The starting design is a 91-residue helical minibinder that rests helices 4 and 5 against a thioredoxin family protein from Halomicrobium.

Target sequence: MSVTLKDFYADWCGPCKTQDPILEELEEDWPDVDFEKVDVDEEQDVANEYQVRSLPTLVVENDDGVVERFVGVTQRDDLEEALQTAEA

Starting binder: DNFKSIEDLLDALRALQNTDEFKEVKRDNPKAYKLLQKIFDRIKESGGKFDDELDAAFDEAYDYIMQNGTKEDRKFFYEFGYDYNEWEKSQ

Predicted complex (target, then binder):
């Protein structure tokens, strides 16, 4: 399974700054997951495709589609559960 | 930050609407302004309950603002969504 974690963010988004270090630490332990940052001001079509209504929004997906969606600052443990499910 | 009551949410949304930046949205893009007001009004009417009408209000604002809005218009849309979601999570 190819697993992607999409991080929908904007430069003006304060809570996104809180999310960033959590994702940076997570990425170190999950090298086979593609951590993709999506700037909603530059990639509006992607944000629309995923119906992003607030920031940050995190989407874990694999070859079968979206596994789980998180709205707001999301802690490592919840993200790891979704990543484990997506790799299964 | 912690929204404990619906009045806390409504106060946060009113504070966003009272900024000089939001007054520029009203002046420069009155349709975006009205769609954001509709979200606020529907939240107030439903007491924060996420029903089909509130969902539709968010969808209508999203569709218009993402196609026709400035960066500032989009920022306010996402901020309304953020405040609502943080309030809802705390219930």
């Amino acid at each position: 399974m190819s697993v992607t974690l999409k991080d929908f963010y904007a430069d003006w988004c304060g809570p996104c700054k809180t999310q960033d270090p959590i994702l940076e630490e997570l990425e170190e332990d999950w090298p086979d997951v593609d951590f993709e940052k999506v700037d909603v001001d530059e990639e509006q079509d992607v944000a629309n495709e995923y119906q992003v209504r607030s920031l940050p929004t995190l989407v874990v997906e694999n070859d079968d589609g979206v596994v789980e969606r998180f709205v707001g600052v999301t802690q490592r443990d919840d993200l790891e559960e979704a990543l484990q499910t997506a790799e299964a | 930050d912690n929204f404990k009551s619906i009045e806390d949410l409504l106060d946060a949304l009113r504070a966003l609407q009272n900024t000089d930046e939001f007054k520029e949205v009203k002046r420069d893009n009155p349709k975006a302004y009205k769609l954001l007001q509709k979200i606020f009004d529907r939240i107030k009417e439903s007491g924060g309950k996420f029903d089909d009408e509130l969902d539709a209000a968010f969808d209508e604002a999203y569709d218009y603002i993402m196609q026709n809005g400035t960066k500032e218009d989009r920022k306010f849309f996402y901020e309304f969504g953020y405040d609502y979601n943080e309030w809802e999570k705390s219930q």

On helix 4, the binder's D55 and D59 form salt bridges with the target's R53. On helix 5, Y78 lies against target residues W12, V40 and V52 through L55, while R74 pairs with the target's D41. Every structure and binding outcome here comes from computation, not measurement. Each round mutates the baseline, the best binder so far.

## Round 1: positions 50, 58 and 79

Q: What does F50Y+F58D+E79Q do?

A: The design is predicted to bind much more tightly and becomes the baseline. On helix 4, D58 replaces phenylalanine's packing against target R53 with a salt bridge, although D55 loses its own. Loop residue Y50 makes no lasting contact, Q79 grazes target W12, and R74 gains a hydrogen bond to target Q44. The new charge pair is a plausible contributor, but no mutation is tested alone.

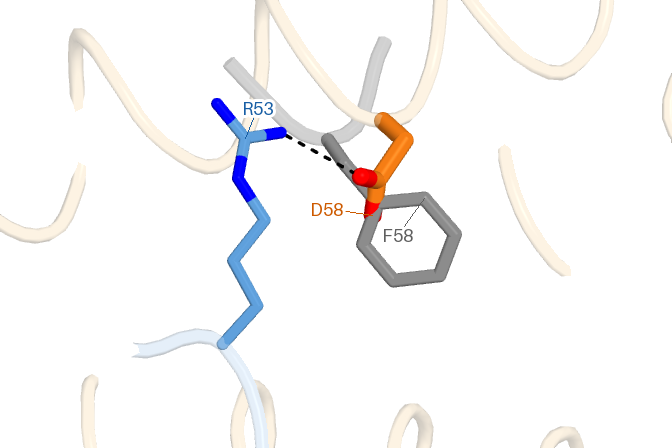
F58D beside target R53, with the old side chain gray, the new one orange and target residues blue. The close-ups each come from a single predicted structure, whose polar contacts are dashed; the text follows the consensus of the predictions, so the two can differ.

## Round 2: position 75

Q: How does K75L fare on helix 5?

A: The predicted effect is strongly negative. K75 lies against the target's W12, and with leucine the binder has no reliable placement. Lysine's long, charged side chain may suit an aromatic ring better than a short, branched one does.

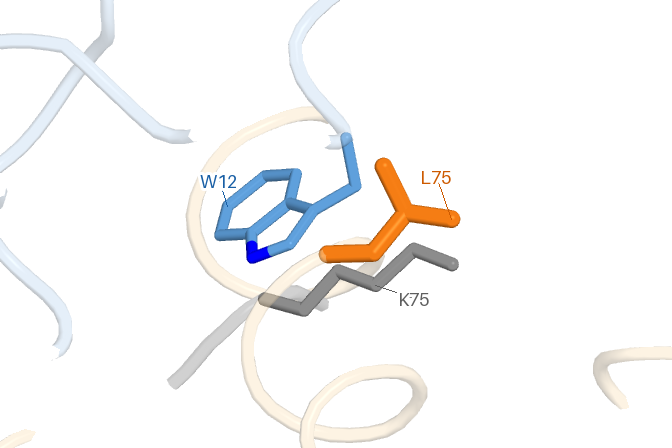
K75L beside target W12.

## Round 3: positions 62, 75 and 77

Q: What follows from Y62Q+K75W+F77W?

A: Predicted binding is much weaker. Q62 gives up tyrosine's packing on target R53, touching N48, Q51 and the V52 backbone instead. The tryptophans keep their predecessors' partners, target W12 and R53, but R74 loses its hydrogen bond to Q44. The bulkier rings may disturb the fit.

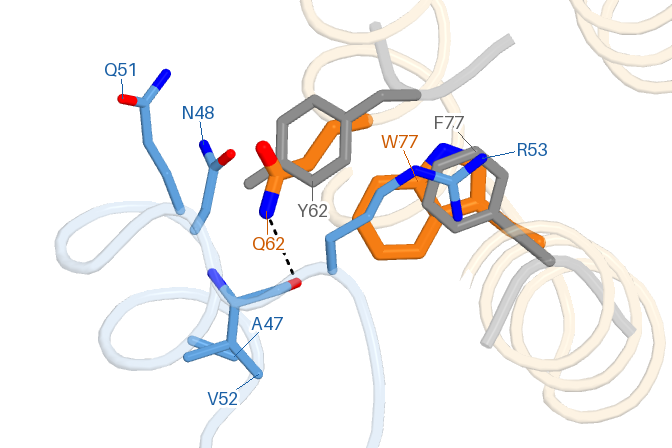
Y62Q and F77W near target N48, Q51, V52 and R53.

## Round 4: positions 77, 81 and 89

Q: How does helix 5 take F77W+G81I+K89D?

A: The predicted effect is sharply negative, with no dependable binding arrangement. In the baseline, F77 and G81 sit by target R53, and K89 hydrogen-bonds to the target's V71 backbone. Aspartate cannot donate that bond, and the added bulk may crowd R53.

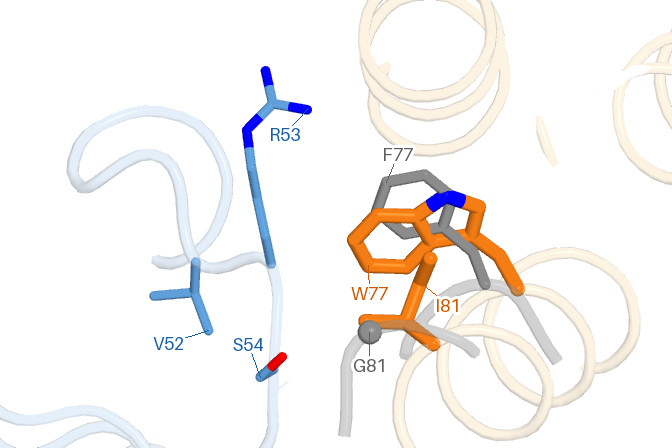
F77W and G81I near target V52, R53 and S54.

## Round 5: positions 8, 58 and 78

Q: What happens with D8E+D58F+Y78W?

A: This variant is predicted to bind far more weakly, and its placement is uncertain. Position 8, on helix 1, has no regular target partner. Phenylalanine at 58 cannot keep the salt bridge to target R53, while tryptophan may be too large for Y78's site.

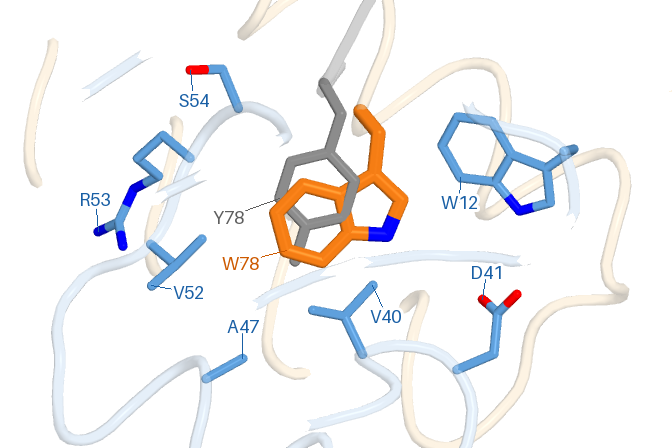
Y78W among target W12, V40 and V52 through S54.

## Round 6: positions 75, 77 and 78

Q: Where does K75F+F77W+Y78I lead?

A: To much weaker predicted binding, without a trustworthy model of the complex. The mutations alter neighbors of target W12 and R53 together. Isoleucine probably cannot cover the surface that Y78's flat ring spans, though its share of the loss is unknown.

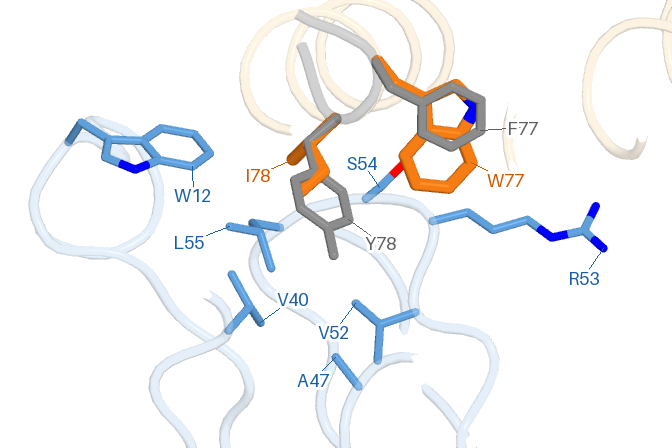
Y78I and F77W near target W12, V40 and V52 through L55.

## Round 7: positions 66, 74 and 89

Q: What does M66Y+R74H+K89F change?

A: The predicted effect is heavily negative, and no convincing arrangement emerges. M66 on helix 4 only brushes target Q44 and N48. The other mutations remove positive side chains that bond to target D41, Q44 and the V71 backbone, which may matter more.

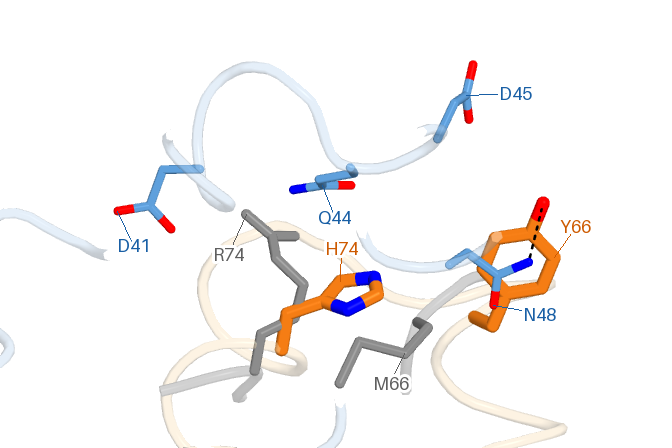
M66Y and R74H near target D41, Q44 and N48.

## Round 8: position 74

Q: What about R74E alone?

A: The binder is predicted to bind much more weakly and finds no clear placement. Glutamate puts a negative charge where arginine pairs with the target's acidic D41, likely turning attraction into repulsion.

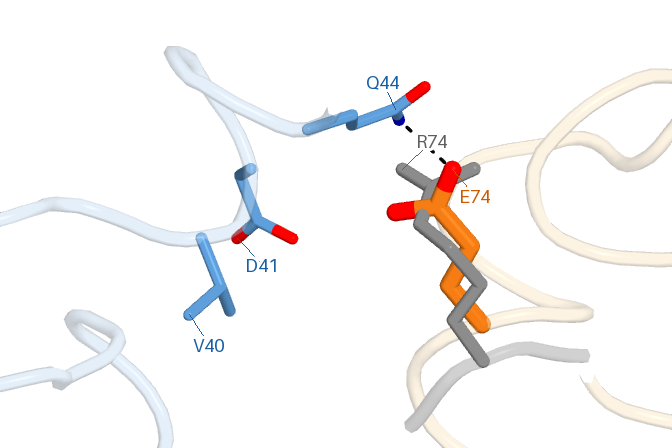
R74E near target V40, D41 and Q44.

## Round 9: position 74 again

Q: And R74H alone?

A: Here the predicted effect is strongly negative. Histidine still rests against target Q44 but loses both the hydrogen bond to it and the D41 salt bridge. New hydrogen bonds from Y62 and Y82 do not compensate. Together with R74E, this suggests that the position needs reach and positive charge.

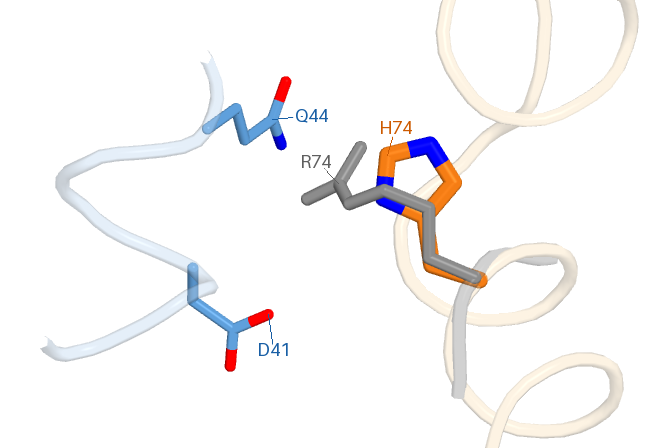
R74H beside target D41 and Q44.

## Round 10: positions 62, 74 and 78

Q: How does Y62L+R74K+Y78K turn out?

A: Predicted binding weakens greatly, leaving the binder's position unresolved. Lysine keeps the charge at 74, but the rings against target Q51 and R53 (Y62) and W12 and V40 (Y78) are gone. Lysine at 74 therefore cannot be judged separately.

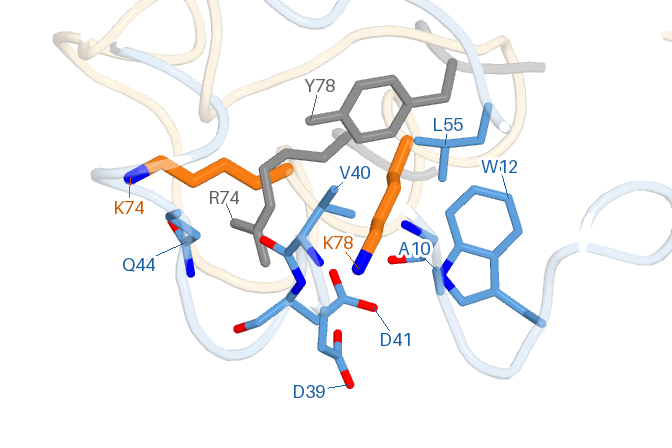
Y78K and R74K, laid onto the baseline's pose, near target W12, V40, D41 and Q44.

## Round 11: positions 71, 77 and 78

Q: What comes of K71Y+F77E+Y78L?

A: A large negative effect is predicted, with no credible docking. Tyrosine removes a positive charge beside target D41. Glutamate could in principle pair with target R53, but it replaces the ring lying against that arginine, and leucine offers less surface than Y78.

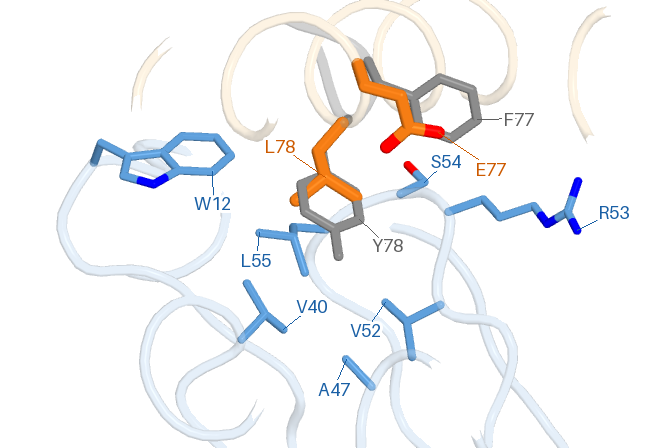
Y78L and F77E near target W12, V40 and V52 through L55.

## Round 12: positions 58, 62 and 79

Q: What is the effect of D58E+Y62N+Q79R?

A: The design is predicted to bind more weakly. E58 keeps the salt bridge to target R53 and D55 regains one, but N62 only skims the surface around target Q51. R79 loses touch with W12, and R74's hydrogen bond to Q44 disappears. Extra charge pairing apparently cannot offset these losses.

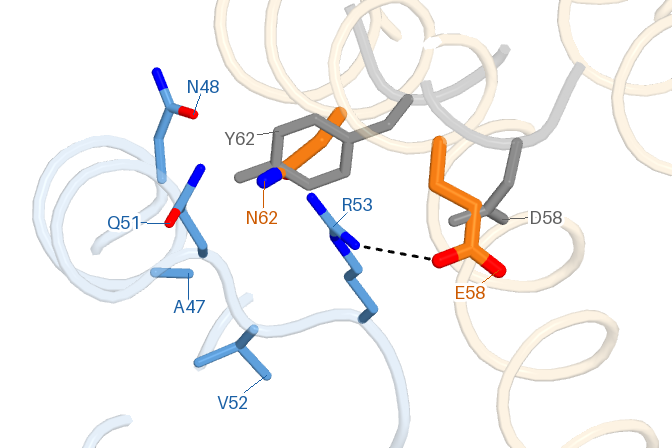
Y62N and D58E near target N48, Q51, V52 and R53.

## Round 13: positions 3, 34 and 87

Q: How does F3I+K34R+W87F compare?

A: The predicted effect is positive, and all three mutations join the baseline. They sit in the opening loop, helix 3 and helix 5, respectively. None holds a target contact before or after, so the contacts do not explain the gain.

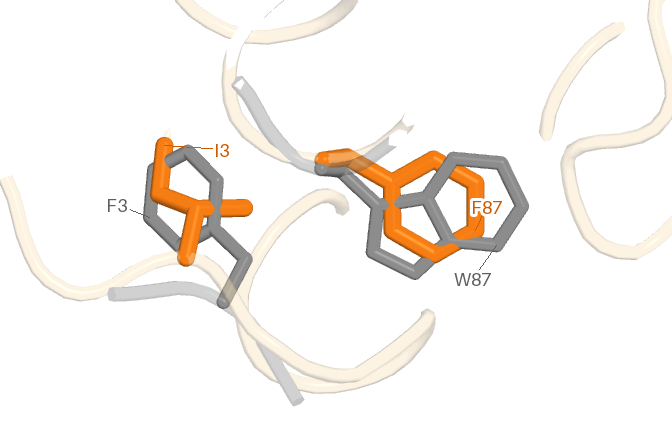
F3I and W87F, with no target residue close enough to draw.

## Round 14: positions 62, 75 and 78

Q: What does Y62D+K75F+Y78F bring?

A: Weaker predicted binding. F78 keeps tyrosine's packing partners, and F75 still meets target W12. D62 trades packing on target Q51 and R53 for a hydrogen bond to N48, while N85 loses its bond to target S54. The missing ring at 62 may contribute, but it is not tested separately.

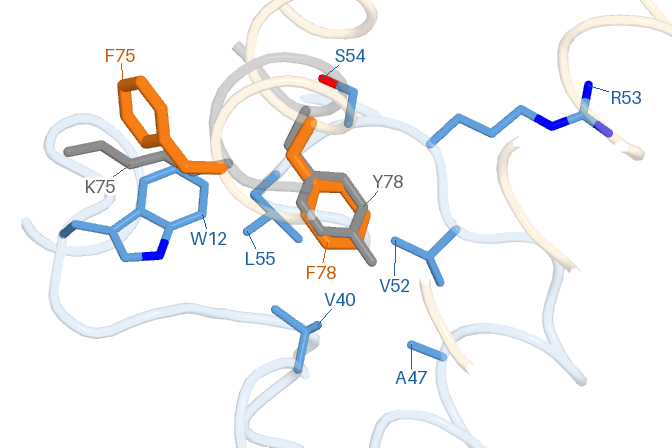
Y78F and K75F near target W12, V40 and V52 through L55.

## Round 15: position 81

Q: What does G81N do on helix 5?

A: The binder is predicted to bind more tightly, making this the baseline. Glycine hardly reaches target R53 and S54, whereas asparagine settles against R53. A modest polar side chain seems to fill spare room beside the arginine.

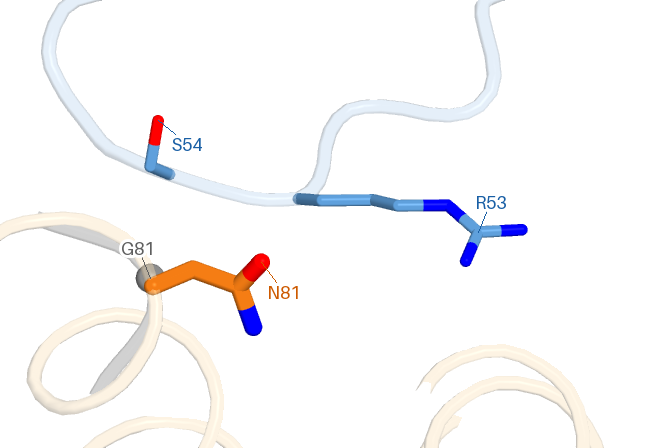
G81N beside target R53 and S54.

## Round 16: positions 71, 77 and 85

Q: What results from K71E+F77W+N85M?

A: The predicted effect is severely negative, with no settled placement. K71 forms a salt bridge with target D41 in this baseline, and glutamate would likely repel that residue. Methionine gives up N85's hydrogen bond to target S54, and tryptophan enlarges the ring beside R53.

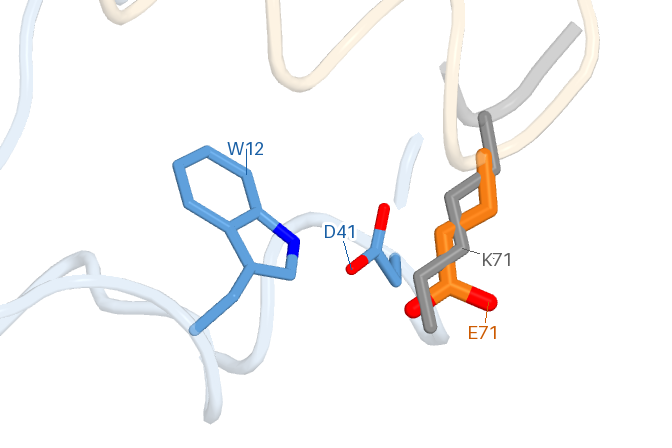
K71E near target W12 and D41.

## What this target wants

The best design comes from round 15 and carries F3I+K34R+F50Y+F58D+E79Q+G81N+W87F. It is predicted to bind much more tightly than the start, with a confidently modelled interface.

Final binder: DNIKSIEDLLDALRALQNTDEFKEVKRDNPKAYRLLQKIFDRIKESGGKYDDELDAADDEAYDYIMQNGTKEDRKFFYQFNYDYNEFEKSQ

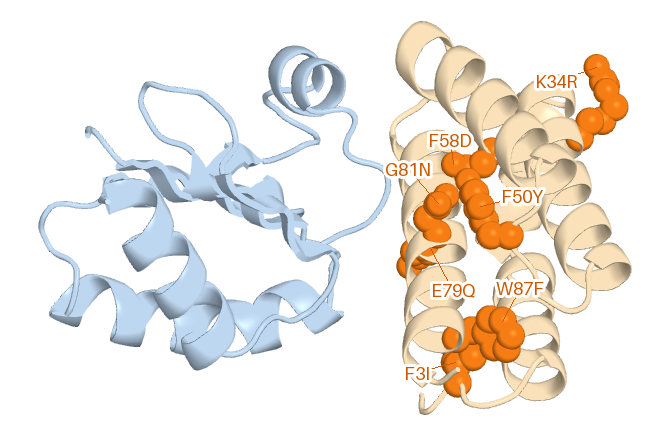
The final complex, with the target pale blue, the binder pale orange and side chains that differ from the start as orange spheres.

The predictions favor surrounding target R53 with acidic residues at binder positions 58 and 59, rings at 62 and 77, and asparagine at 81. Target D41 calls for positive partners, R74 above all, supported by K71. Y78 spans the central patch, and K75 lies against target W12. Farther along helix 5, the best design keeps Y82 against target P15, with N85 and K89 hydrogen-bonding to S54 and the V71 backbone.

The clearest things to avoid are glutamate or histidine at 74 and leucine at 75, each of which sharply weakens predicted binding alone. Every variant replacing Y62, F77 or Y78 also falls behind, but always with other mutations present, so keeping those rings is a more tentative preference.